Mutating a nanobody against excinuclease ABC subunit A

The starting design is a nanobody whose loops lie against a mostly helical patch of a bacterial target, excinuclease ABC subunit A (possibly a single domain of it).

Target sequence: MIRSFRCRDTQALFSGKPVRRFGSIARVAFRKLSLRKLAILDAAAGLNDLQIPPGNRLEPLRGDRHGQHSIRINDQFRLCFHWTEAGPEDVEIVDYH

Starting nanobody: QVQLVESGGGSVQAGGSLRLSCAASGNIDNIQIMGWFRQAPGKEREGVAALIIVIGKKYYADSVKGRFTVSLDNAKNTVYLQMNSLKPEDTALYYCAARLGLQSSGLLGPETYDYWGQGTQVTVSA

Co-folded model of the target and the binder:
């Protein structure tokens, strides 16, 4: 179960609130895919659960995000988080170009 | 705004089956969770089943596990509750409910749901 969010837009999306950044037609598909990945993250019992499906491309992060992990939303965006024993924290949609 | 309309209630003998339907209409694209609740006379409303739509994950109250099944028909925007092996204690007014948020805590708690139907009566005789 997700414990916290790093960004207000990601938290609003997860809570079912309007998010203007994701409201365009081109972003409707992105919104749906982001909600699917958030639901998978929220439902995960352990970090290893996120290796399935393999399209998640679960990765440990480096540099400024050392200690974090990510799962893929699409070719441009990832869902970043700290994994803890209580669940994922500091959850954020991040542009990874 | 979301409208929810339940149907399929009725009277049945113990051991029988019923299938409840909940048709959703209006601005339904933002619904993330559907729930089924029930309220017997003189009792509080209690959660029976819930479905996280986007991942198809289902939750049940202990009292109905193995007997009840929640499902979704996306083409008809309709959620079903298949109720098998019915008991007299299943007698209640059954409600469909919808929630906009994905948070999986409180799935069987009525206070977390945003929209409600008017209910359909289920009566199970001994």

All structures and binding effects described here are computed, and none is measured. Residues are numbered sequentially along each chain, not by an antibody scheme.

In CDR1, Asn30 hydrogen-bonds to target Arg31. In CDR2, Val54 and Ile55 rest on target Arg36 and Ala39. CDR3 runs past target Phe14 and Gly16 and reaches target Asp42. Each variant mutates the parent sequence, meaning the best nanobody so far, and is judged against it.

Val54Gly + Leu100Thr + Leu102Asn changes three contacting residues. Val54 packs against target Arg36 and shares a backbone hydrogen bond with it, Leu100 lies on target Gly16, and Leu102 touches target Phe14, Leu35 and Ala39. Predicted binding is much weaker, and the nanobody cannot be placed reliably. Losing so much nonpolar surface at once may be responsible.

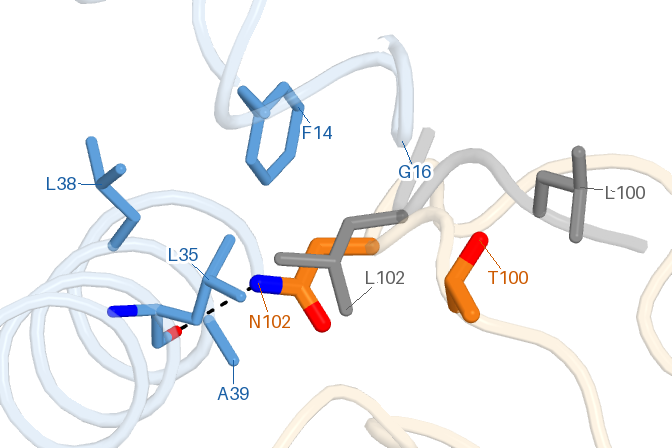
Leu102Asn and Leu100Thr near target Phe14, Gly16 and Leu35, with old side chains gray, new ones orange and target residues blue. Here and below, any dashes link polar atoms that lie close in one sampled model; the description keeps to bonds found in a majority of the models.

Leu102Tyr alters only the leucine, which also pairs its backbone with that of target Phe14. The mutation is computed to be unfavorable and leaves the binding mode uncertain. A rigid aromatic ring may fit poorly against the target helix.

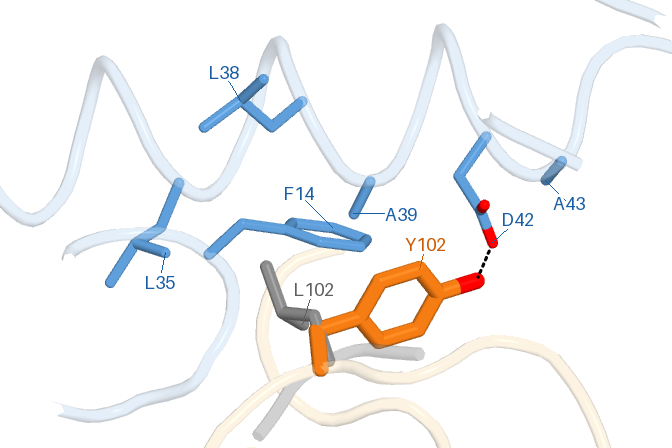
Leu102Tyr beside target Phe14, Leu35 and Ala39.

Ile55Phe replaces the side chain resting on target Ala39. It is predicted to destabilize the complex greatly. No dependable arrangement emerges, but the ring is plausibly too bulky for this spot.

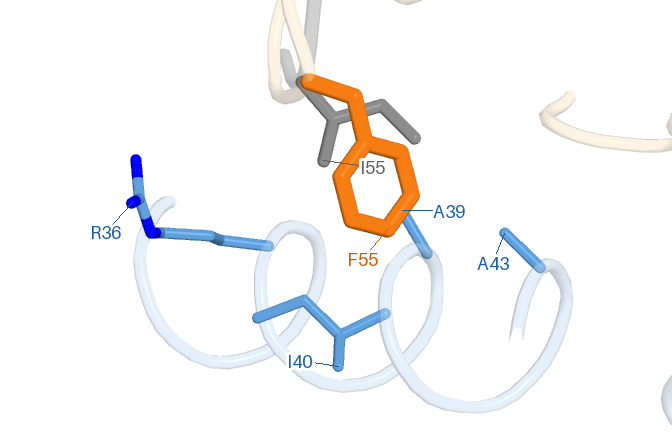
Ile55Phe beside target Arg36, Ala39 and Ile40.

Leu102Gly removes the side chain lying against target Phe14, Leu35 and Ala39. Predicted binding is stronger, and this becomes the parent sequence. Gly102 keeps the backbone hydrogen bond to target Phe14, and nanobody Gln32 gains its own bond to that backbone. The vacated space may let Gln32 approach, repaying the lost packing.

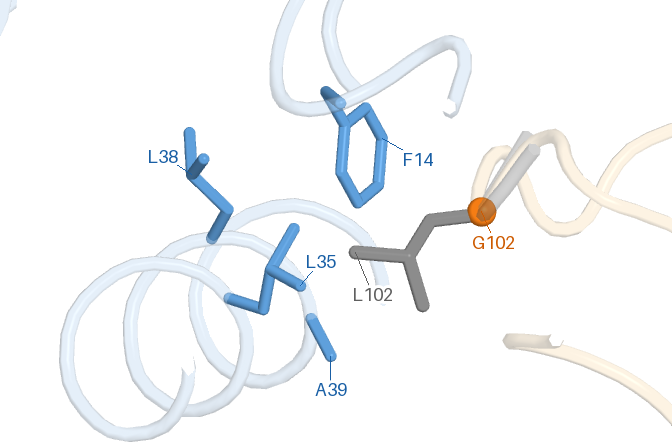
Leu102Gly with target Phe14, Leu35 and Ala39.

Gly101Ala adds a methyl group where the glycine only grazes target Phe14, Ser15 and Gly16. Predicted binding is essentially unchanged, so the parent sequence stays. Ala101 packs against target Ser15, a contact apparently too modest to matter.

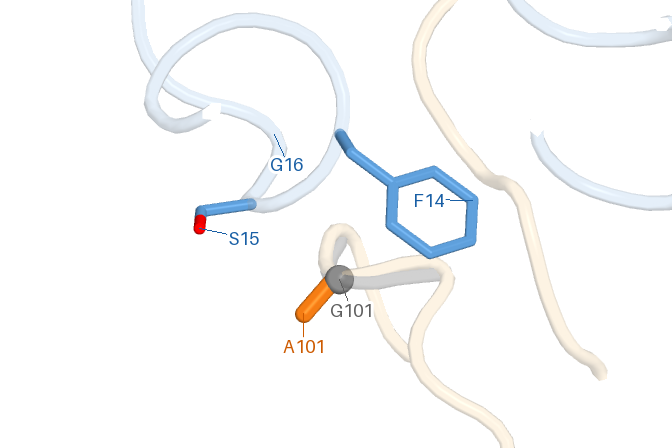
Gly101Ala beside target Phe14, Ser15 and Gly16.

In Val54Thr + Ser104Ile + Leu107Ile, the old valine sits on target Arg36, the serine hydrogen-bonds to target Asp42, and the leucine has no lasting target contact. The variant is predicted to stabilize the complex, and all three mutations are carried forward. Thr54 keeps the valine's contacts and adds target Leu35. Ile104 gives up one hydrogen bond but retains the backbone bond to Asp42 and packs against target Met1 and Asp42, while nanobody Ser105 leaves Met1. Ile107 stays off the target. The new packing may explain the gain, though no single mutation can be credited.

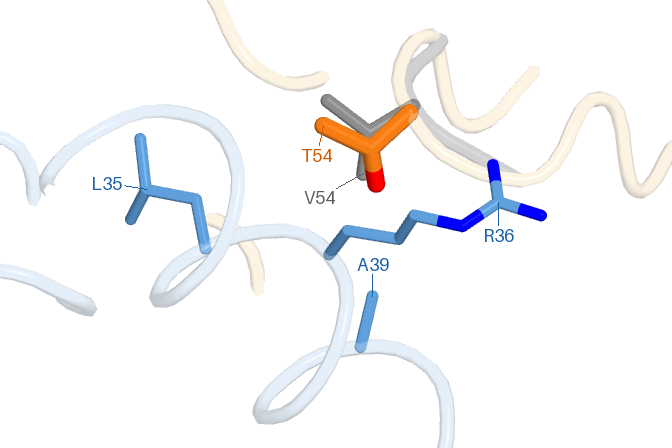
Val54Thr with target Leu35, Arg36 and Ala39.

Gly56Asn + Gly101Ala + Gly102Met gives side chains to three glycines: the first has no steady partner, the second skims target Ser15 and its neighbors, and the third bonds to the target Phe14 backbone. The result is computed to be unfavorable. Ala101 meets Ser15, Met102 covers target Phe14, Leu35 and Ala39, and nanobody Lys57 reaches target Ala43, while Asn56 stays free. However, nanobody Gln32 loses its bond to Phe14, and both Gln32 and Thr54 lose Leu35. Here the added contacts seem not to repay those displaced.

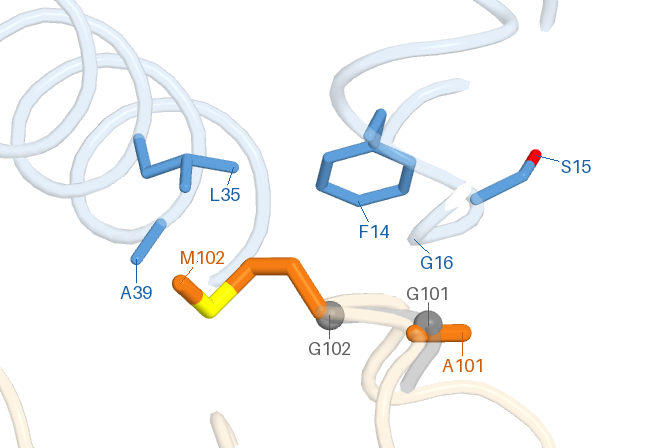
Gly102Met and Gly101Ala near target Phe14, Ser15 and Leu35.

Thr54Val + Gly101Ala + Ile104Arg + Ile107Gly changes the threonine on target Leu35 and Arg36, the lightly touching glycine, the isoleucine on target Met1 and Asp42, and a noncontacting isoleucine. Predicted binding is far weaker, with no trustworthy placement. Arginine might be expected to pair with Asp42, but a nearby opposite charge does not guarantee a useful salt bridge.

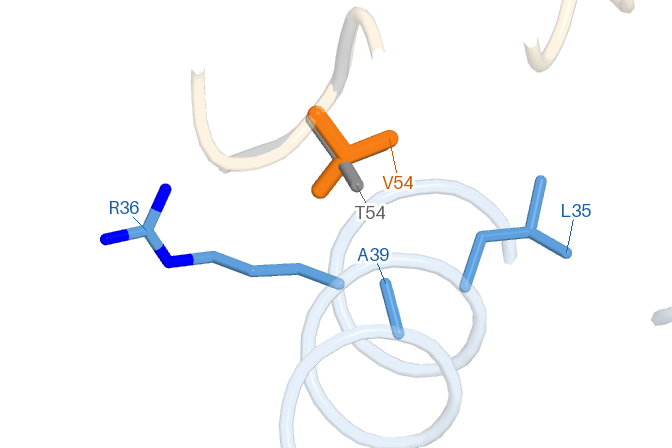
Thr54Val laid onto the parent's pose, near target Leu35, Arg36 and Ala39.

Tyr59Val + Leu100Ala + Gly101Asp + Ile104Glu also replaces Ile104, along with a tyrosine brushing target Ala43 and two residues skirting target Phe14 to Gly16. It is computed to be highly unfavorable, and its contacts cannot be assigned. Repulsion between Glu104 and target Asp42 is one possible cause.

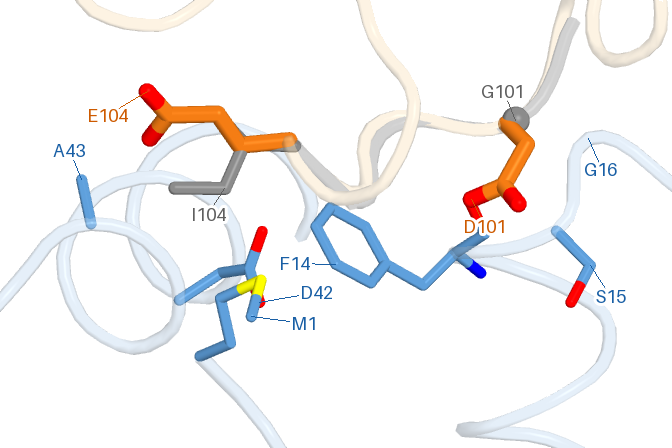
Ile104Glu and Gly101Asp laid onto the parent's pose, near target Met1, Ser15 and Asp42.

Ile52Phe + Ile55Phe + Gly102Tyr + Gln103Glu acts on two patches. Ile52 grazes target Ala39 and Ile55 rests on it, while Gly102 and Gln103 engage target Phe14. The complex is predicted to be greatly destabilized, with no clear geometry. Phe55 and Tyr102 were each unfavorable alone in the starting design, so crowding by rings is a reasonable guess.

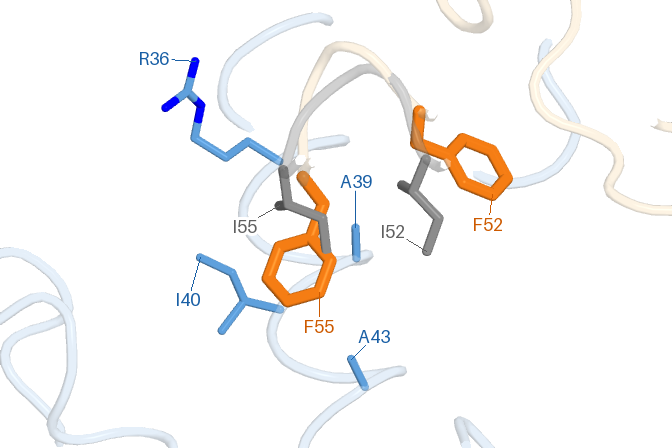
Ile55Phe and Ile52Phe beside target Arg36, Ala39, Ile40 and Ala43.

Gly102Met alone changes the residue that holds target Phe14 through its backbone. Predicted binding is much weaker, and the docking is uncertain. Methionine may displace nanobody Gln32, as it did before, without enough compensation from the rest of the loop.

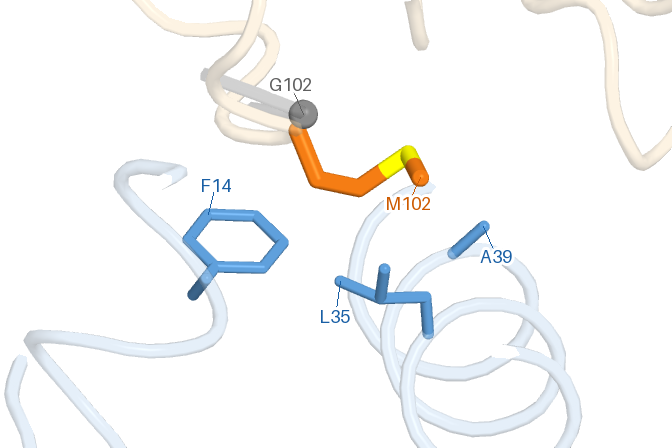
Gly102Met with target Phe14, Leu35 and Ala39.

Asp29Trp + Ile55Met + Gly101Ala + Gly102Arg replaces an aspartate at the edge of target Arg31, the isoleucine on target Ala39, and both glycines beside target Phe14. The set is computed to be very unfavorable. Every side chain grows, but without a reliable structure the contacts cannot explain the loss.

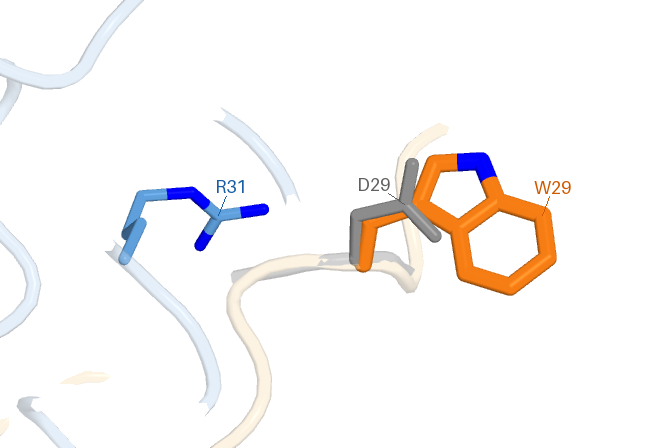
Asp29Trp laid onto the parent's pose, beside target Arg31.

In Gln32Asn + Ile53Lys + Gln103Gly + Ile104Arg, the original Gln32 bonds to the backbone of target Leu13 and Phe14 and touches target Leu35. Ile53 has no steady contact, Gln103 lies on Phe14, and Ile104 lies on target Met1 and Asp42. Predicted binding is far weaker, and the interface is unresolved. Asparagine may be too short to make the glutamine's bonds, and arginine may be a poor substitute for Ile104.

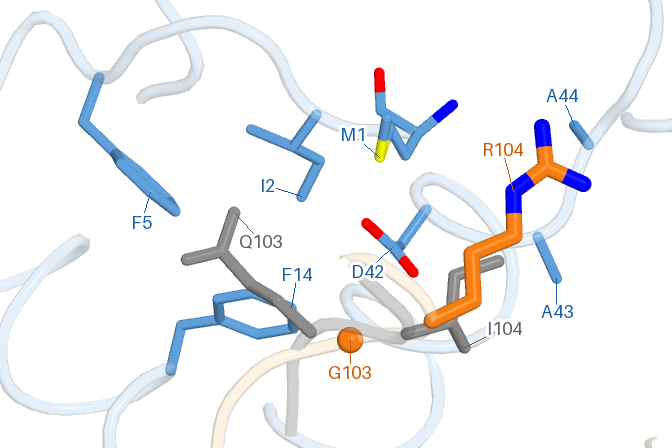
Ile104Arg and Gln103Gly near target Met1, Phe14 and Asp42.

Gly102Leu returns the starting residue to the position bonded to target Phe14. It is predicted to destabilize the complex sharply. The leucine keeps that bond and regains its packing on target Phe14, Leu35 and Ala39, but nanobody Gln32 loses Phe14 and Leu35, and Thr54 also loses Leu35. This supports the idea that a side chain at 102 competes with its neighbors for the same surface.

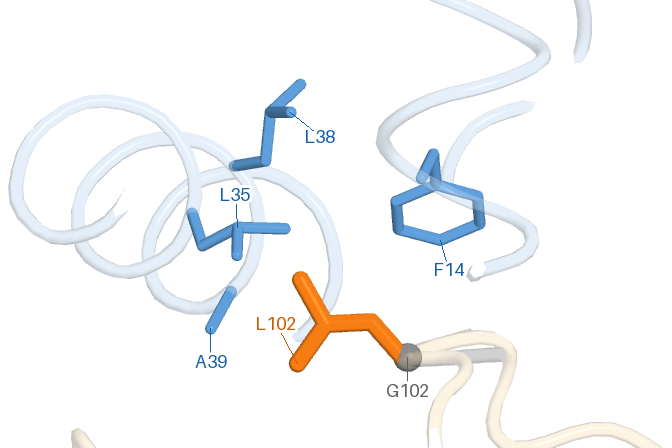
Gly102Leu beside target Phe14, Leu35 and Ala39.

Gly101Ala is now made alone in the current parent sequence, where the glycine still skims target Phe14 to Gly16. The computed effect is neutral, and the mutation is not kept. Ala101 touches target Ser15 and nanobody Gln103 gains a hydrogen bond to it, perhaps merely replacing a bond to water.

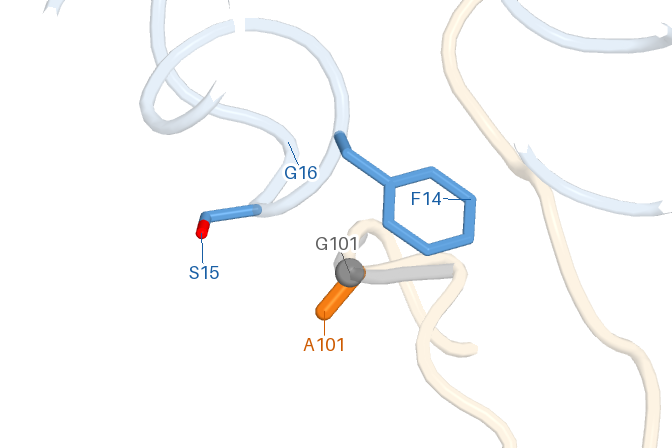
Gly101Ala with target Phe14, Ser15 and Gly16.

Tyr59Phe + Leu100Phe + Gln103Glu alters two marginal contacts, near target Ala43 and Gly16 respectively, and the glutamine on target Phe14. Predicted binding is weaker. Phe100 settles on Gly16, and Glu103 keeps Phe14 while bonding to target Ser15. Phe59 has no steady contact, however, and nanobody Ile104 loses target Met1. That loss, or the cost of partly burying a charge, may outweigh the additions.

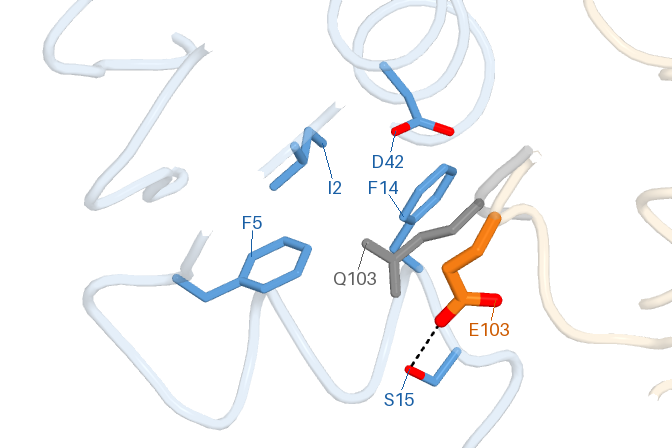
Gln103Glu near target Phe14, Ser15 and Asp42.

Asp29Gln + Ile55Leu + Gly101Tyr changes the slight contact with target Arg31, the packing on target Ala39, and the glycine alongside target Ser15. It is computed to be strongly unfavorable and yields no credible pose. Tyrosine is a plausible culprit, since it puts a large ring close to the target backbone, but its effect is not isolated.

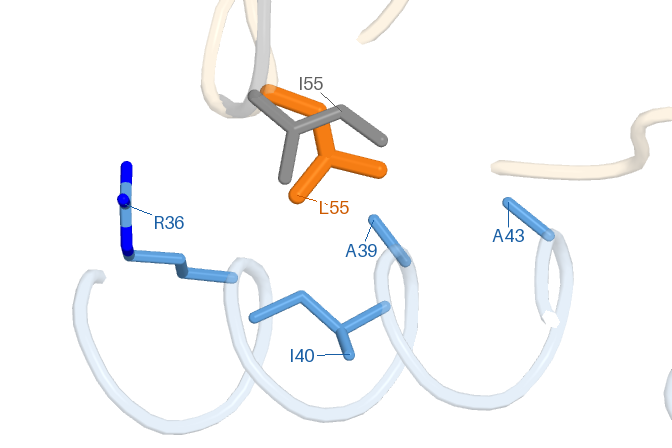
Ile55Leu laid onto the parent's pose, near target Arg36, Ala39 and Ile40.

Gly101Ala + Gly102Met + Gln103Gly + Gly109Asn rewrites the three residues running along target Phe14 and a glycine with no steady target contact. The combination is predicted to stabilize the complex and becomes the parent sequence. Ala101 rests on target Ser15, and Met102 keeps the backbone bond while covering target Phe14, Leu35 and Ala39. Gly103 only brushes target Phe14 and Asp42, and Asn109 stays off the target.

Nanobody Gln32 and Thr54 lose the same contacts as in the unfavorable Gly56Asn + Gly101Ala + Gly102Met, so contacts alone do not explain the reversal. Gly103 may let the loop relax around the methionine, although Asn109 or the retained Gly56 could also matter.

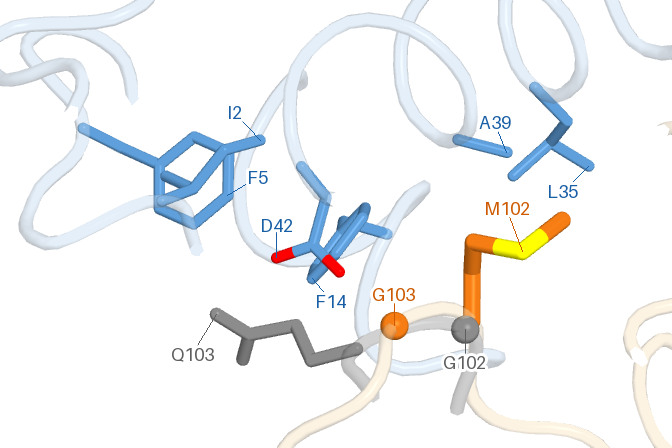
Gly102Met and Gln103Gly near target Phe14, Leu35, Ala39 and Asp42.

Ile55Leu moves the branch point of the side chain on target Ala39. Predicted binding is about the same, and isoleucine stays. Leu55 reaches target Arg36 and Ile40 as well as Ala39, which suggests that the site tolerates a similar aliphatic shape without rewarding the wider contact.

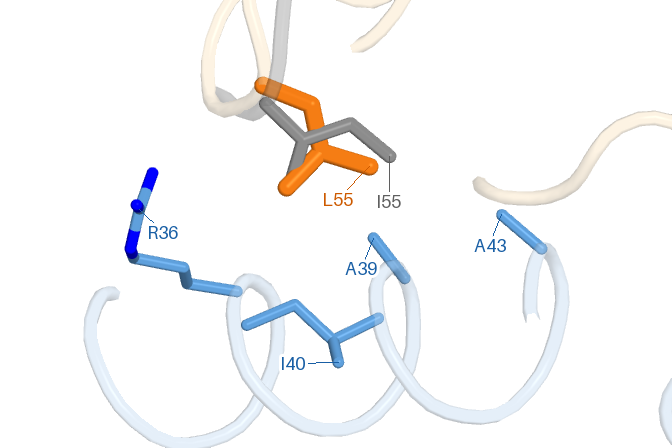
Ile55Leu beside target Arg36, Ala39 and Ile40.

The best design overall differs from the start by Val54Thr + Gly101Ala + Leu102Met + Gln103Gly + Ser104Ile + Leu107Ile + Gly109Asn. Its predicted binding is much stronger than that of the starting design, and its interface is modelled with confidence.

Final nanobody: QVQLVESGGGSVQAGGSLRLSCAASGNIDNIQIMGWFRQAPGKEREGVAALIITIGKKYYADSVKGRFTVSLDNAKNTVYLQMNSLKPEDTALYYCAARLAMGISGILNPETYDYWGQGTQVTVSA

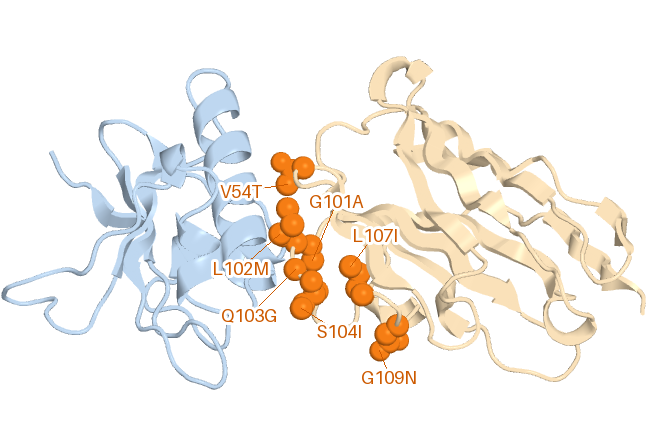
The whole final complex, with the target pale blue, the nanobody pale orange and side chains that differ from the start as orange spheres.

Against this target, the predictions favor backbone hydrogen bonds surrounded by mostly nonpolar packing. Nanobody position 102 pairs with the backbone of target Phe14, and position 104 makes a backbone bond to target Asp42, with isoleucine there also covering target Met1. Asn30 bonds to target Arg31, a compact threonine at 54 sits on target Arg36, and either isoleucine or leucine at 55 suits target Ala39. Position 101, beside target Ser15, accepts glycine or alanine.

The preferred side chain at 102 depends on its surroundings. Glycine appears to leave room for nanobody Gln32, whereas methionine covers target Phe14, Leu35 and Ala39 itself and is favored only in the company of Ala101, Gly103 and Asn109. The predictions argue against aromatic rings at 55 and 102. They also disfavor charged residues at 104 and large or charged ones at 101, though that evidence comes only from combined mutations. An added contact is best weighed against the contacts it displaces.